# Edits to an antibody Fv against an ASCH domain-containing protein

Target, an ASCH domain-containing protein: MKVLNLIIKQKYFDAILAGRKVQEFREVRPTTIKKLLQLDADGFEVEDEHGNAQPIKYDAIQFYVGYNKDRDSALVEVLGAHCEVFVDADGNPITYEYGKDKGGNPLEWWAEQVVYDLGKVLSHNIRDKSKTI

Starting Fv, heavy chain (HC) and light chain (LC): VH: DVQLQESGPSLVKPSQTLSLTCSVTGDSMSGGKWSWIRKFPGNRLEYMGFVWYTGGTNYNPSLKSRISITRDTSKNQYYLDLNSVTTEDTATYYCANLNRGYWGQGTLVTVSA VL: DIVLTQSPATLSVTPGNSVSLSCRASQSVDDFLHWYQQKSHESPRLLIKYASTLLSGIPSRFSGSGSGTDFTLSINSVETEDFGMYFCQQSMFPPVTFGGGTKLEIK

Computed backbone of the complex, before any changes:
């Protein structure tokens, strides 16, 4: 089983367990591309029919609330995934400022995300809150 | 066997529009990012921009006011129009799809009076 | 724009010897740095993607290393067919930019 590990805020973690949040969204950034997107042996992105990258096929996501050793966690089924590239009215890809170069000019990055369709909660470990004041 | 082939005039006068065609065989261009790249005398390469499956584009800001890249999926072709050329636009022009590793053979376009 | 500075501009080598070509980025491009070879009257040929991934069909005497701002293309035991121009290219920040090239020539 191929598992993606993600940190999430308690608010959204609770919504997943309650069944209110059925999708998870993760921005594709230079630092996350290799964790999120399929690459072939030569390093080319594997493309769908539109030329968009295809997500790595994870079977489940292990969510953690924060970084504490005894943090809340849940293993959640992934039913499917796809990439979205945001476009303007003319179909041009949208960028946002992602830092500045040495001359102070904006650096741009594509507005792209992976959408994971979430299924059932497979297991969880919820901290006993009766022990915290 | 995928082939990208540039075609168009080899000589263009200053202030005119440089127009090139890239013909793609061996792969469909209904998807993907289809680019133009040029190489100046002195070996400097410049990425010009792409058109992609929506018909939308992204252009190098240095060319934004002068460049147009369009496509015709029924002919499996895409096009470059570069307006108001000067002698500084003399270069070898390549069509390319970098995400798929495709490059055309290149065509030299000279801009002179 | 990200500026890629290649050095040396020209590198003379006797076949059989090994060489290293440098590419420096004006700021970090992580490992989104790719290497091309271009011989006279040919289109560019991709050798290495993501700093170190050798493409299928490229001889194993080619290798790449580096991350961030400093990158190296190495050729062990240069062969006569290796002479030509070498370019680095970054793909982290649009627009795509290329280095000025290193000419590898026979000594």
């Amino acid at each position: 089983m191929k598992v993606l590990n993600l940190i999430i805020k308690q608010k959204y973690f609770d919504a997943i367990l309650a069944g209110r949040k059925v999708q998870e969204f993760r921005e594709v950034r230079p630092t996350t591309i290799k964790k999120l997107l399929q690459l072939d042996a030569d390093g080319f992105e594997v493309e769908d029919e539109h030329g968009n990258a295809q997500p790595i096929k994870y079977d489940a996501i292990q969510f953690y609330v924060g970084y504490n050793k005894d943090r809340d966690s849940a293993l959640v089924e992934v039913l499917g995934a796809h990439c979205e590239v945001f476009v303007d009215a003319d179909g041009n890809p949208i960028t946002y400022e992602y830092g500045k170069d040495k001359g102070g000019n904006p650096l741009e990055w594509w507005a792209e995300q992976v959408v994971y369709d979430l299924g059932k909660v497979l297991s969880h470990n919820i901290r006993d809150k009766s022990k915290t004041i | 066997d995928v082939q990208l082939q540039e075609s168009g005039p080899s000589l263009v006068k200053p202030s005119q529009t440089l127009s090139l065609t890239c013909s793609v065989t061996g792969d469909s261009m209904s998807g993907g990012k289809w680019s133009w790249i040029r190489k100046f005398p002195g070996n400097r390469l410049e990425y010009m921009g792409f058109v992609w499956y929506t018909g939308g584009t992204n252009y190098n800001p240095s060319l934004k006011s002068r460049i147009s890249i369009t496509r015709d999926t029924s002919k499996n072709q895409y096009y470059l129009d570069l307006n108001s050329v000067t002698t500084e636009d003399t270069a070898t022009y390549y069509c390319a799809n970098l995400n798929r590793g495709y490059w055309g053979q290149g065509t030299l376009v000279t801009v002179s009076a | 724009d990200i500026v890629l500075t290649q050095s040396p501009a020209t590198l003379s080598v006797t076949p059989g010897n090994s060489v290293s070509l440098s590419c420096r980025a004006s700021q970090s491009v992580d490992d989104f740095l790719h290497w091309y070879q271009q011989k006279s009257h040919e289109s560019p040929r991709l050798l290495i993607k993501y700093a170190s991934t050798l493409l299928s069909g490229i001889p194993s005497r080619f290798s790449g290393s580096g991350s961030g701002t400093d990158f190296t293309l190495s050729i062990n035991s240069v062969e006569t067919e290796d002479f030509g121009m070498y370019f680095c290219q970054q793909s982290m920040f649009p627009p795509v930019t290329f280095g000025g090239g290193t000419k590898l020539e026979i000594k």

Numbering is sequential along each chain, and residues without an HC or LC label belong to the target. All structures and binding effects described here are computed, not measured.

The HC initially covers Val85, Val87, Pro93 and Trp110 and reaches Glu47, His50 and Asn52. The LC meets Pro30, Lys34, the Asp42–Phe44 loop, Tyr98 and Leu107. Each variant is built on the template, the best design so far, and compared with it.

## HC Ile29 and LC Ile55

Isoleucine goes in place of both HC Met29, which has no steady target contact, and LC Leu55, which rests against Asp42 and Phe44. The variant's affinity is estimated to be higher, and it becomes the template.

HC Ile29 also lacks steady contact, and LC Ile55 keeps only Asp42, so the contacts do not explain the gain.

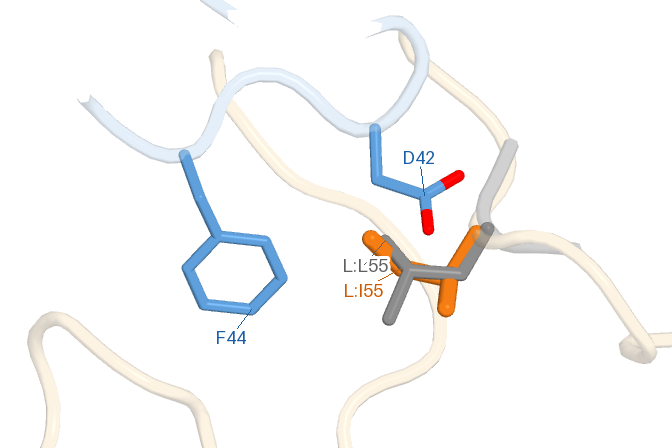
Isoleucine in place of LC Leu55 near Asp42 and Phe44, with the old side chain gray, the new one orange and target residues blue. Throughout, dashed lines are the polar contacts of just the one model drawn; the text counts only contacts that most of the models share.

## HC Phe52 and Ala57, LC Leu53 and Tyr93

Phenylalanine goes in place of HC Trp52, which covers Val85, Val87 and Pro93 and hydrogen-bonds to the Gly91 backbone. Alanine replaces HC Thr57, whose backbone bonds to Asn92; leucine replaces LC Thr53, against Asp42; and tyrosine replaces LC Phe93, against Tyr98 and Leu107. Together, the edits are predicted to benefit binding, and all carry forward.

HC Phe52 gives up the hydrogen bond but covers the same nonpolar patch, suggesting that a smaller ring suffices. The other positions keep their partners, and LC Pro94 adds Trp109. No single edit can be credited.

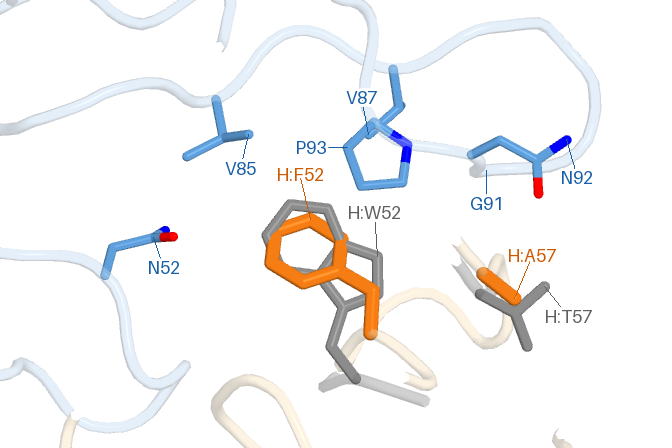
Phenylalanine in place of HC Trp52 and alanine in place of HC Thr57, near Val85, Val87, Asn92 and Pro93.

## HC Gln101 and LC Leu30

Glutamine goes in place of HC Gly101, which grazes Phe44, and leucine in place of LC Asp30, which has no steady contact. The computed verdict is beneficial, and this variant becomes the template.

HC Gln101 lies against Phe44, while LC Leu30 only brushes Pro30 and Thr31. HC Asn99 now also meets Phe44 and hydrogen-bonds to Glu47 and the Glu45 backbone. This fuller engagement of CDR-H3 plausibly contributes, although HC Arg100 loses some packing with Glu47.

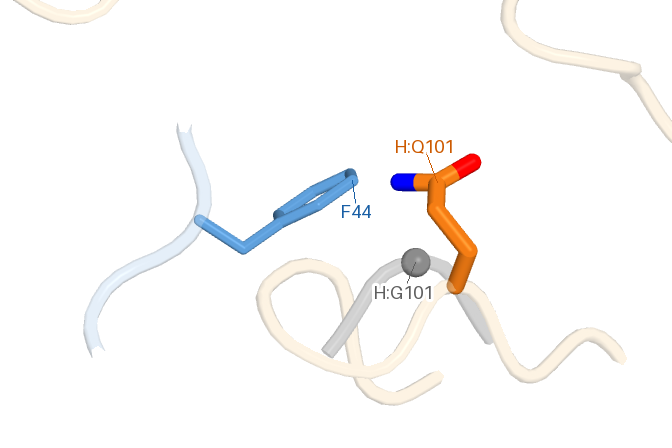
Glutamine in place of HC Gly101, beside Phe44.

## HC Leu56 and LC Arg93

Leucine goes in place of HC Gly56, which skims Asp90 to Asn92, and arginine in place of LC Tyr93, against Tyr98 and Leu107. Estimated affinity is far lower than the template's.

HC Leu56 reaches Pro93 and Trp110, but HC Phe50 loses Pro93, HC Phe52 loses Val87, and the backbone hydrogen bond between HC Gly32 and His50 disappears. LC Arg93 makes only glancing contact. Crowding in CDR-H2 and the lost aromatic packing may both contribute.

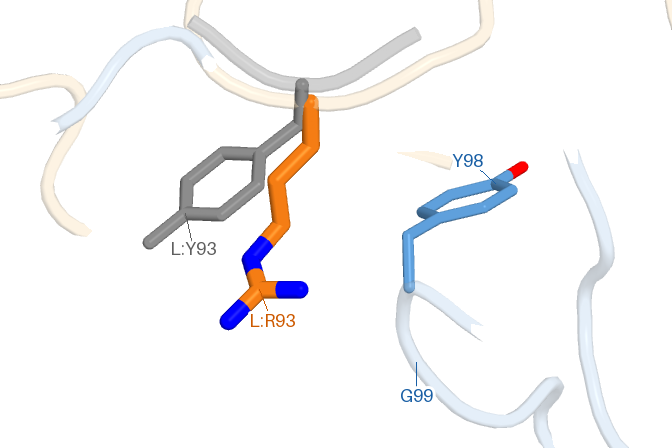
Arginine in place of LC Tyr93 near Tyr98 and Gly99, with the old binder laid onto the new pose.

## HC Tyr52 and Lys57, LC Leu55 and Leu94

Tyrosine goes in place of HC Phe52 on the valine patch, and lysine in place of HC Ala57 by Asn92. Leucine replaces both LC Ile55, against Asp42, and LC Pro94, along Glu108 to Trp110. The combination is predicted to be detrimental to binding.

HC Tyr52 hydrogen-bonds to Asn52 while HC Tyr53 loses that bond, suggesting competition for one partner. LC Leu55 regains Phe44 and LC Leu94 bonds to the Glu108 backbone, but LC Tyr93 loses Tyr98.

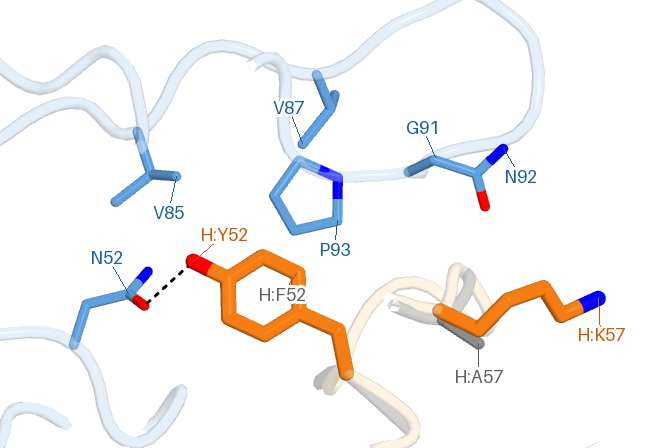
Tyrosine in place of HC Phe52 and lysine in place of HC Ala57, near Asn52, Val87, Asn92 and Pro93.

## HC Leu52, Tyr58 and Gly101, LC Thr53

Leucine goes in place of HC Phe52 on the valine patch, and tyrosine in place of HC Asn58, against Trp110. HC Gln101, against Phe44, reverts to glycine, and LC Leu53, against Asp42, to threonine. The computed verdict is detrimental.

HC Tyr58 and LC Thr53 keep their partners, but HC Leu52 holds only Pro93, apparently too small to span the valines. HC Asn99 loses Phe44, Glu45 and Glu47, consistent with HC Gln101 supporting those contacts.

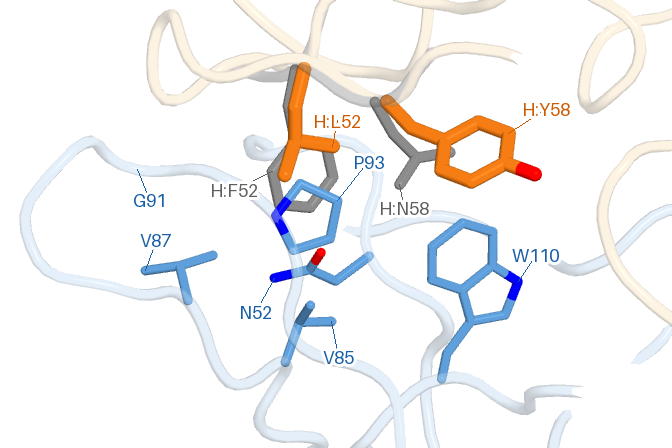
Leucine in place of HC Phe52 and tyrosine in place of HC Asn58, near Val85, Val87, Pro93 and Trp110.

## LC Lys53 and Leu94

Lysine goes in place of LC Leu53, against Asp42, and leucine in place of LC Pro94, along Glu108 to Trp110. Estimated affinity is close to that of the template, which stays unchanged.

LC Lys53 touches Asp42 without forming a salt bridge. LC Leu94, having the backbone NH that proline lacks, bonds to Glu108. LC Asp1 gains a bond to Asp101 as LC Gln27 loses contact there, so gains and losses may cancel.

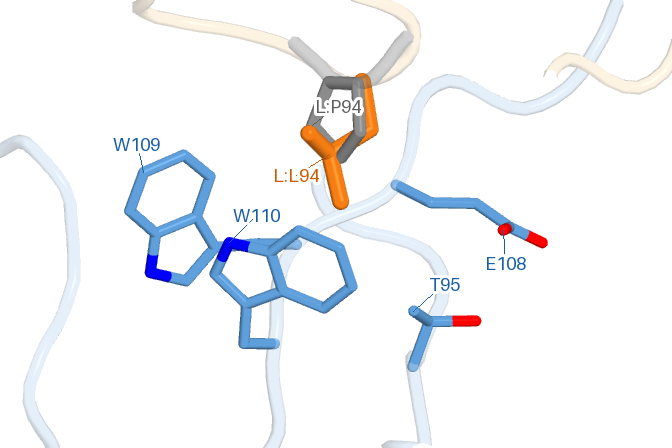
Leucine in place of LC Pro94, beside Glu108, Trp109 and Trp110.

## HC Arg57 and Lys100, LC Gln31 and Lys50

Arginine goes in place of HC Ala57 by Asn92, and lysine in place of HC Arg100, salt-bridged to Glu47. Glutamine replaces LC Asp31, salt-bridged to Lys34, and lysine replaces LC Tyr50, against Lys34 and Gly43. These edits are predicted to be strongly detrimental to binding.

Both salt bridges vanish, and LC Lys50 only grazes Leu39 and Gly43. Removing an acid and adding a base near Lys34 probably makes the local charge unfavorable.

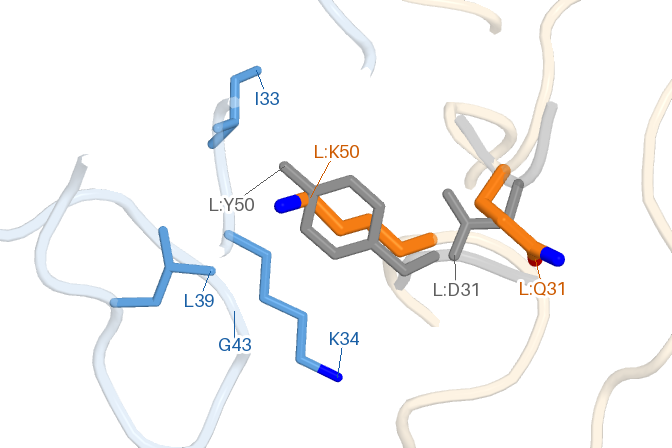
Lysine in place of LC Tyr50 and glutamine in place of LC Asp31, near Lys34, Leu39 and Gly43.

## HC Tyr101 and LC Val92

Tyrosine goes in place of HC Gln101, against Phe44, and valine in place of LC Met92, against Pro30. The computed verdict is unfavorable.

Both keep their partners, but HC Asn99 loses Phe44. The bulkier ring may displace it, though the two edits are not separated.

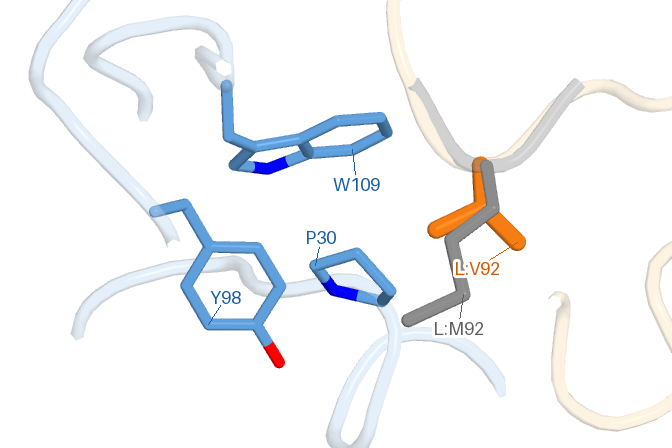
Valine in place of LC Met92, near Pro30, Tyr98 and Trp109.

## HC Val52 and Leu53, LC Asn27 and Lys55

Valine goes in place of HC Phe52 on the valine patch, and leucine in place of HC Tyr53, which touches His50 and bonds to Asn52. Asparagine replaces LC Gln27, which touches Asp101 and bonds to the Lys100 backbone, and lysine replaces LC Ile55 by Asp42. Affinity is estimated to fall far below the template's.

HC Val52 retains only Pro93, HC Leu53 only His50 and LC Asn27 only Asp101, and the HC Gly32 bond breaks. LC Lys55 adds Phe44, but the three shorter side chains probably sacrifice too much reach.

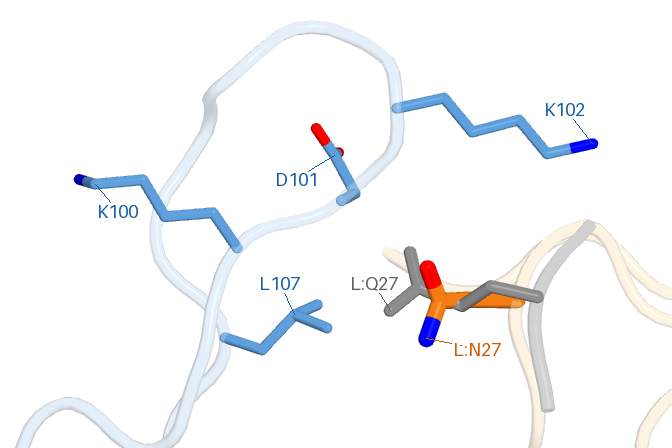
Asparagine in place of LC Gln27, near Lys100 and Asp101.

## HC Ile50 and LC Tyr94

Isoleucine goes in place of HC Phe50, against Pro93 and Trp110, and tyrosine in place of LC Pro94, along Glu108 to Trp110. The pair is predicted to weaken binding.

LC Tyr94 gains the Glu108 backbone bond, but HC Ile50 merely brushes Trp110. HC Phe52 trades both valines for Trp110, perhaps filling the vacated space, and the HC Gly32 bond is lost.

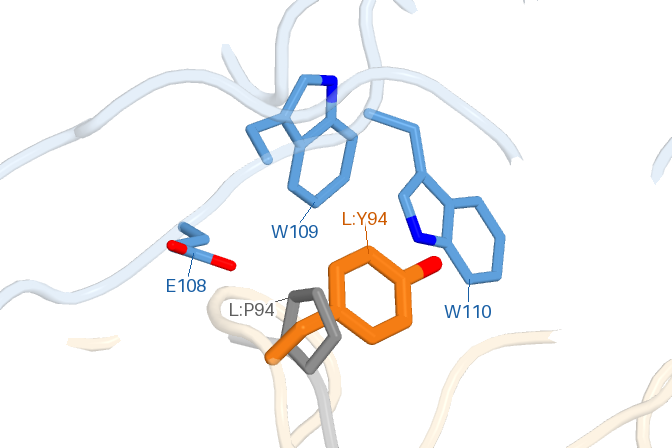
Tyrosine in place of LC Pro94, beside Glu108, Trp109 and Trp110.

## HC His53 and His56

Histidine goes in place of both HC Tyr53, against His50 and Asn52, and HC Gly56, near Gly91. The computed verdict is detrimental.

The pose shifts. HC His53 keeps only its Asn52 bond, while HC His56 bonds to Gly91 and reaches Pro93 and Trp110. As with HC Leu56, the contacts of HC Gly32 with His50, HC Phe50 with Pro93 and HC Phe52 with Val87 are lost, suggesting that a large side chain here displaces its neighbors.

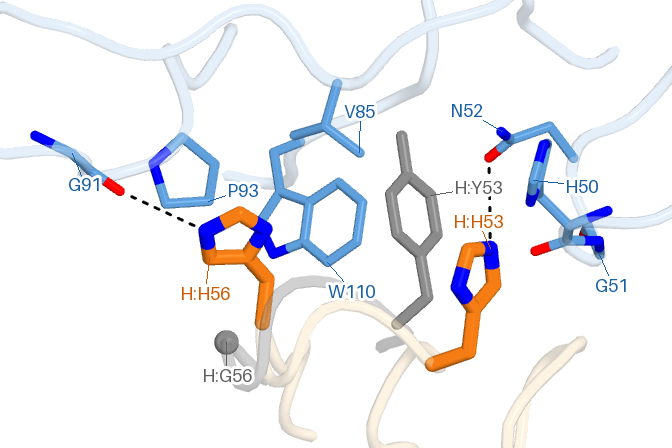
Histidines in place of HC Tyr53 and Gly56 near Asn52, Gly91, Pro93 and Trp110, with the old binder laid onto the new pose.

## HC Tyr50, Gln53 and Asn100, LC Val53

Tyrosine goes in place of HC Phe50, against Pro93 and Trp110, and glutamine in place of HC Tyr53, against His50 and Asn52. Asparagine replaces HC Arg100, paired with Glu47, and valine replaces LC Leu53 by Asp42. Estimated affinity is far lower than the template's.

The complex cannot be modelled reliably, so its contacts are unknown. Removing a ring and a charge partner together is a possible cause.

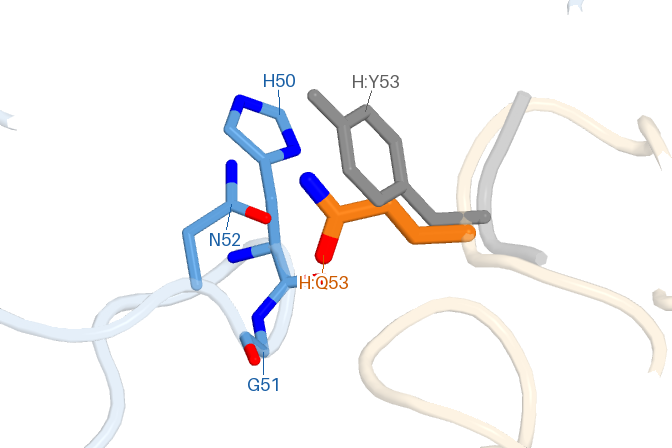
Glutamine in place of HC Tyr53 near His50 and Asn52, with the variant laid onto the template's pose.

## LC Asn50 and Val55

Asparagine goes in place of LC Tyr50, against Lys34 and Gly43, and valine in place of LC Ile55, against Asp42. The edits are predicted to be detrimental to binding.

Both smaller residues make only faint contact, and LC Leu53 loses Asp42. The Fv probably covers this loop less well.

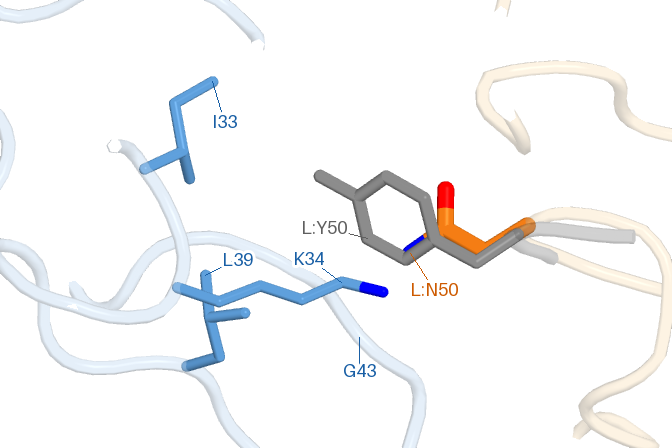
Asparagine in place of LC Tyr50, near Lys34 and Gly43.

## LC Phe50, Phe53, Gly56 and Gly91

Phenylalanine goes in place of LC Tyr50, against Lys34 and Gly43, and of LC Leu53, against Asp42. Glycine replaces LC Ser56, which bonds to Asp42 through backbone and side chain, and LC Ser91, which grazes Trp109. The computed verdict is unfavorable.

LC Phe50 loses Lys34, LC Phe53 has no steady contact, and LC Gly56 keeps only the backbone bond. The missing hydroxyls at LC positions 50 and 56 may account for part of the loss.

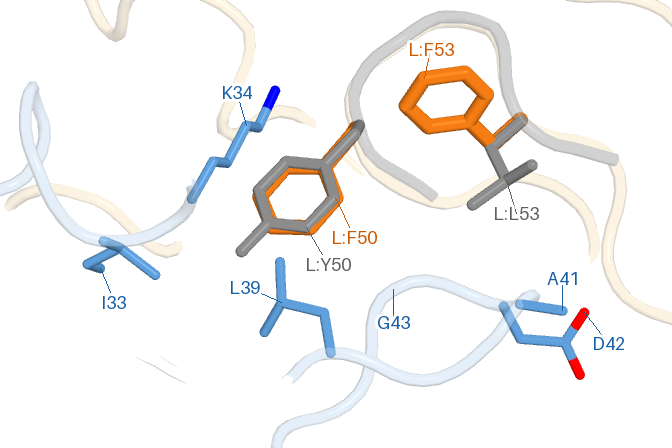
Phenylalanines in place of LC Tyr50 and Leu53, near Lys34, Asp42 and Gly43.

## The final design and the target's preferences

The best design is the template established by HC Gln101 and LC Leu30. It also carries HC Ile29, Phe52 and Ala57 and LC Leu53, Ile55 and Tyr93. Its predicted binding is far better than the starting Fv's, and its interface is modelled with confidence.

Final sequence: VH: DVQLQESGPSLVKPSQTLSLTCSVTGDSISGGKWSWIRKFPGNRLEYMGFVFYTGGANYNPSLKSRISITRDTSKNQYYLDLNSVTTEDTATYYCANLNRQYWGQGTLVTVSA VL: DIVLTQSPATLSVTPGNSVSLSCRASQSVLDFLHWYQQKSHESPRLLIKYASLLISGIPSRFSGSGSGTDFTLSINSVETEDFGMYFCQQSMYPPVTFGGGTKLEIK

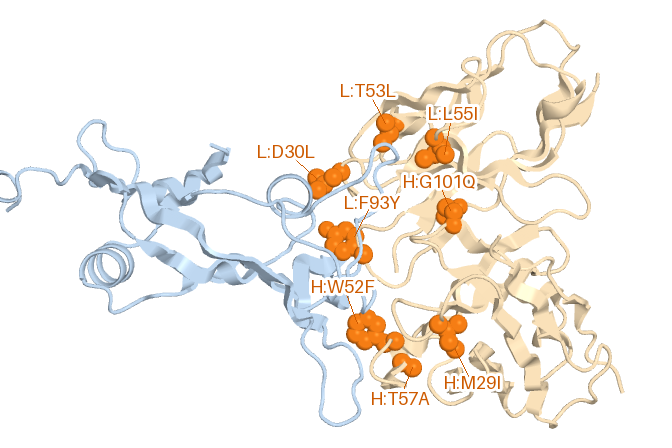
The final complex, with the target pale blue, the binder pale orange and side chains that differ from the start as orange spheres.

Because edits come in groups, preferences at single positions are inferences. The predictions favor aromatic CDR-H2 side chains: HC Phe50 against Pro93 and Trp110, HC Phe52 across Val85, Val87 and Pro93, and HC Tyr53 at His50 and Asn52. They also favor HC Asn99 and Gln101 beside Phe44, and the salt bridges from HC Arg100 to Glu47 and LC Asp31 to Lys34.

Elsewhere on the LC, they favor tyrosine at 50, isoleucine at 55 and serine at 56 along the Asp42–Phe44 loop, glutamine at 27 to reach Lys100, and an aromatic ring at 93 against Tyr98 and Leu107. They disfavor bulk at HC position 56, aliphatic replacements for the CDR-H2 rings, positive charge near Lys34, and new contacts that displace established ones.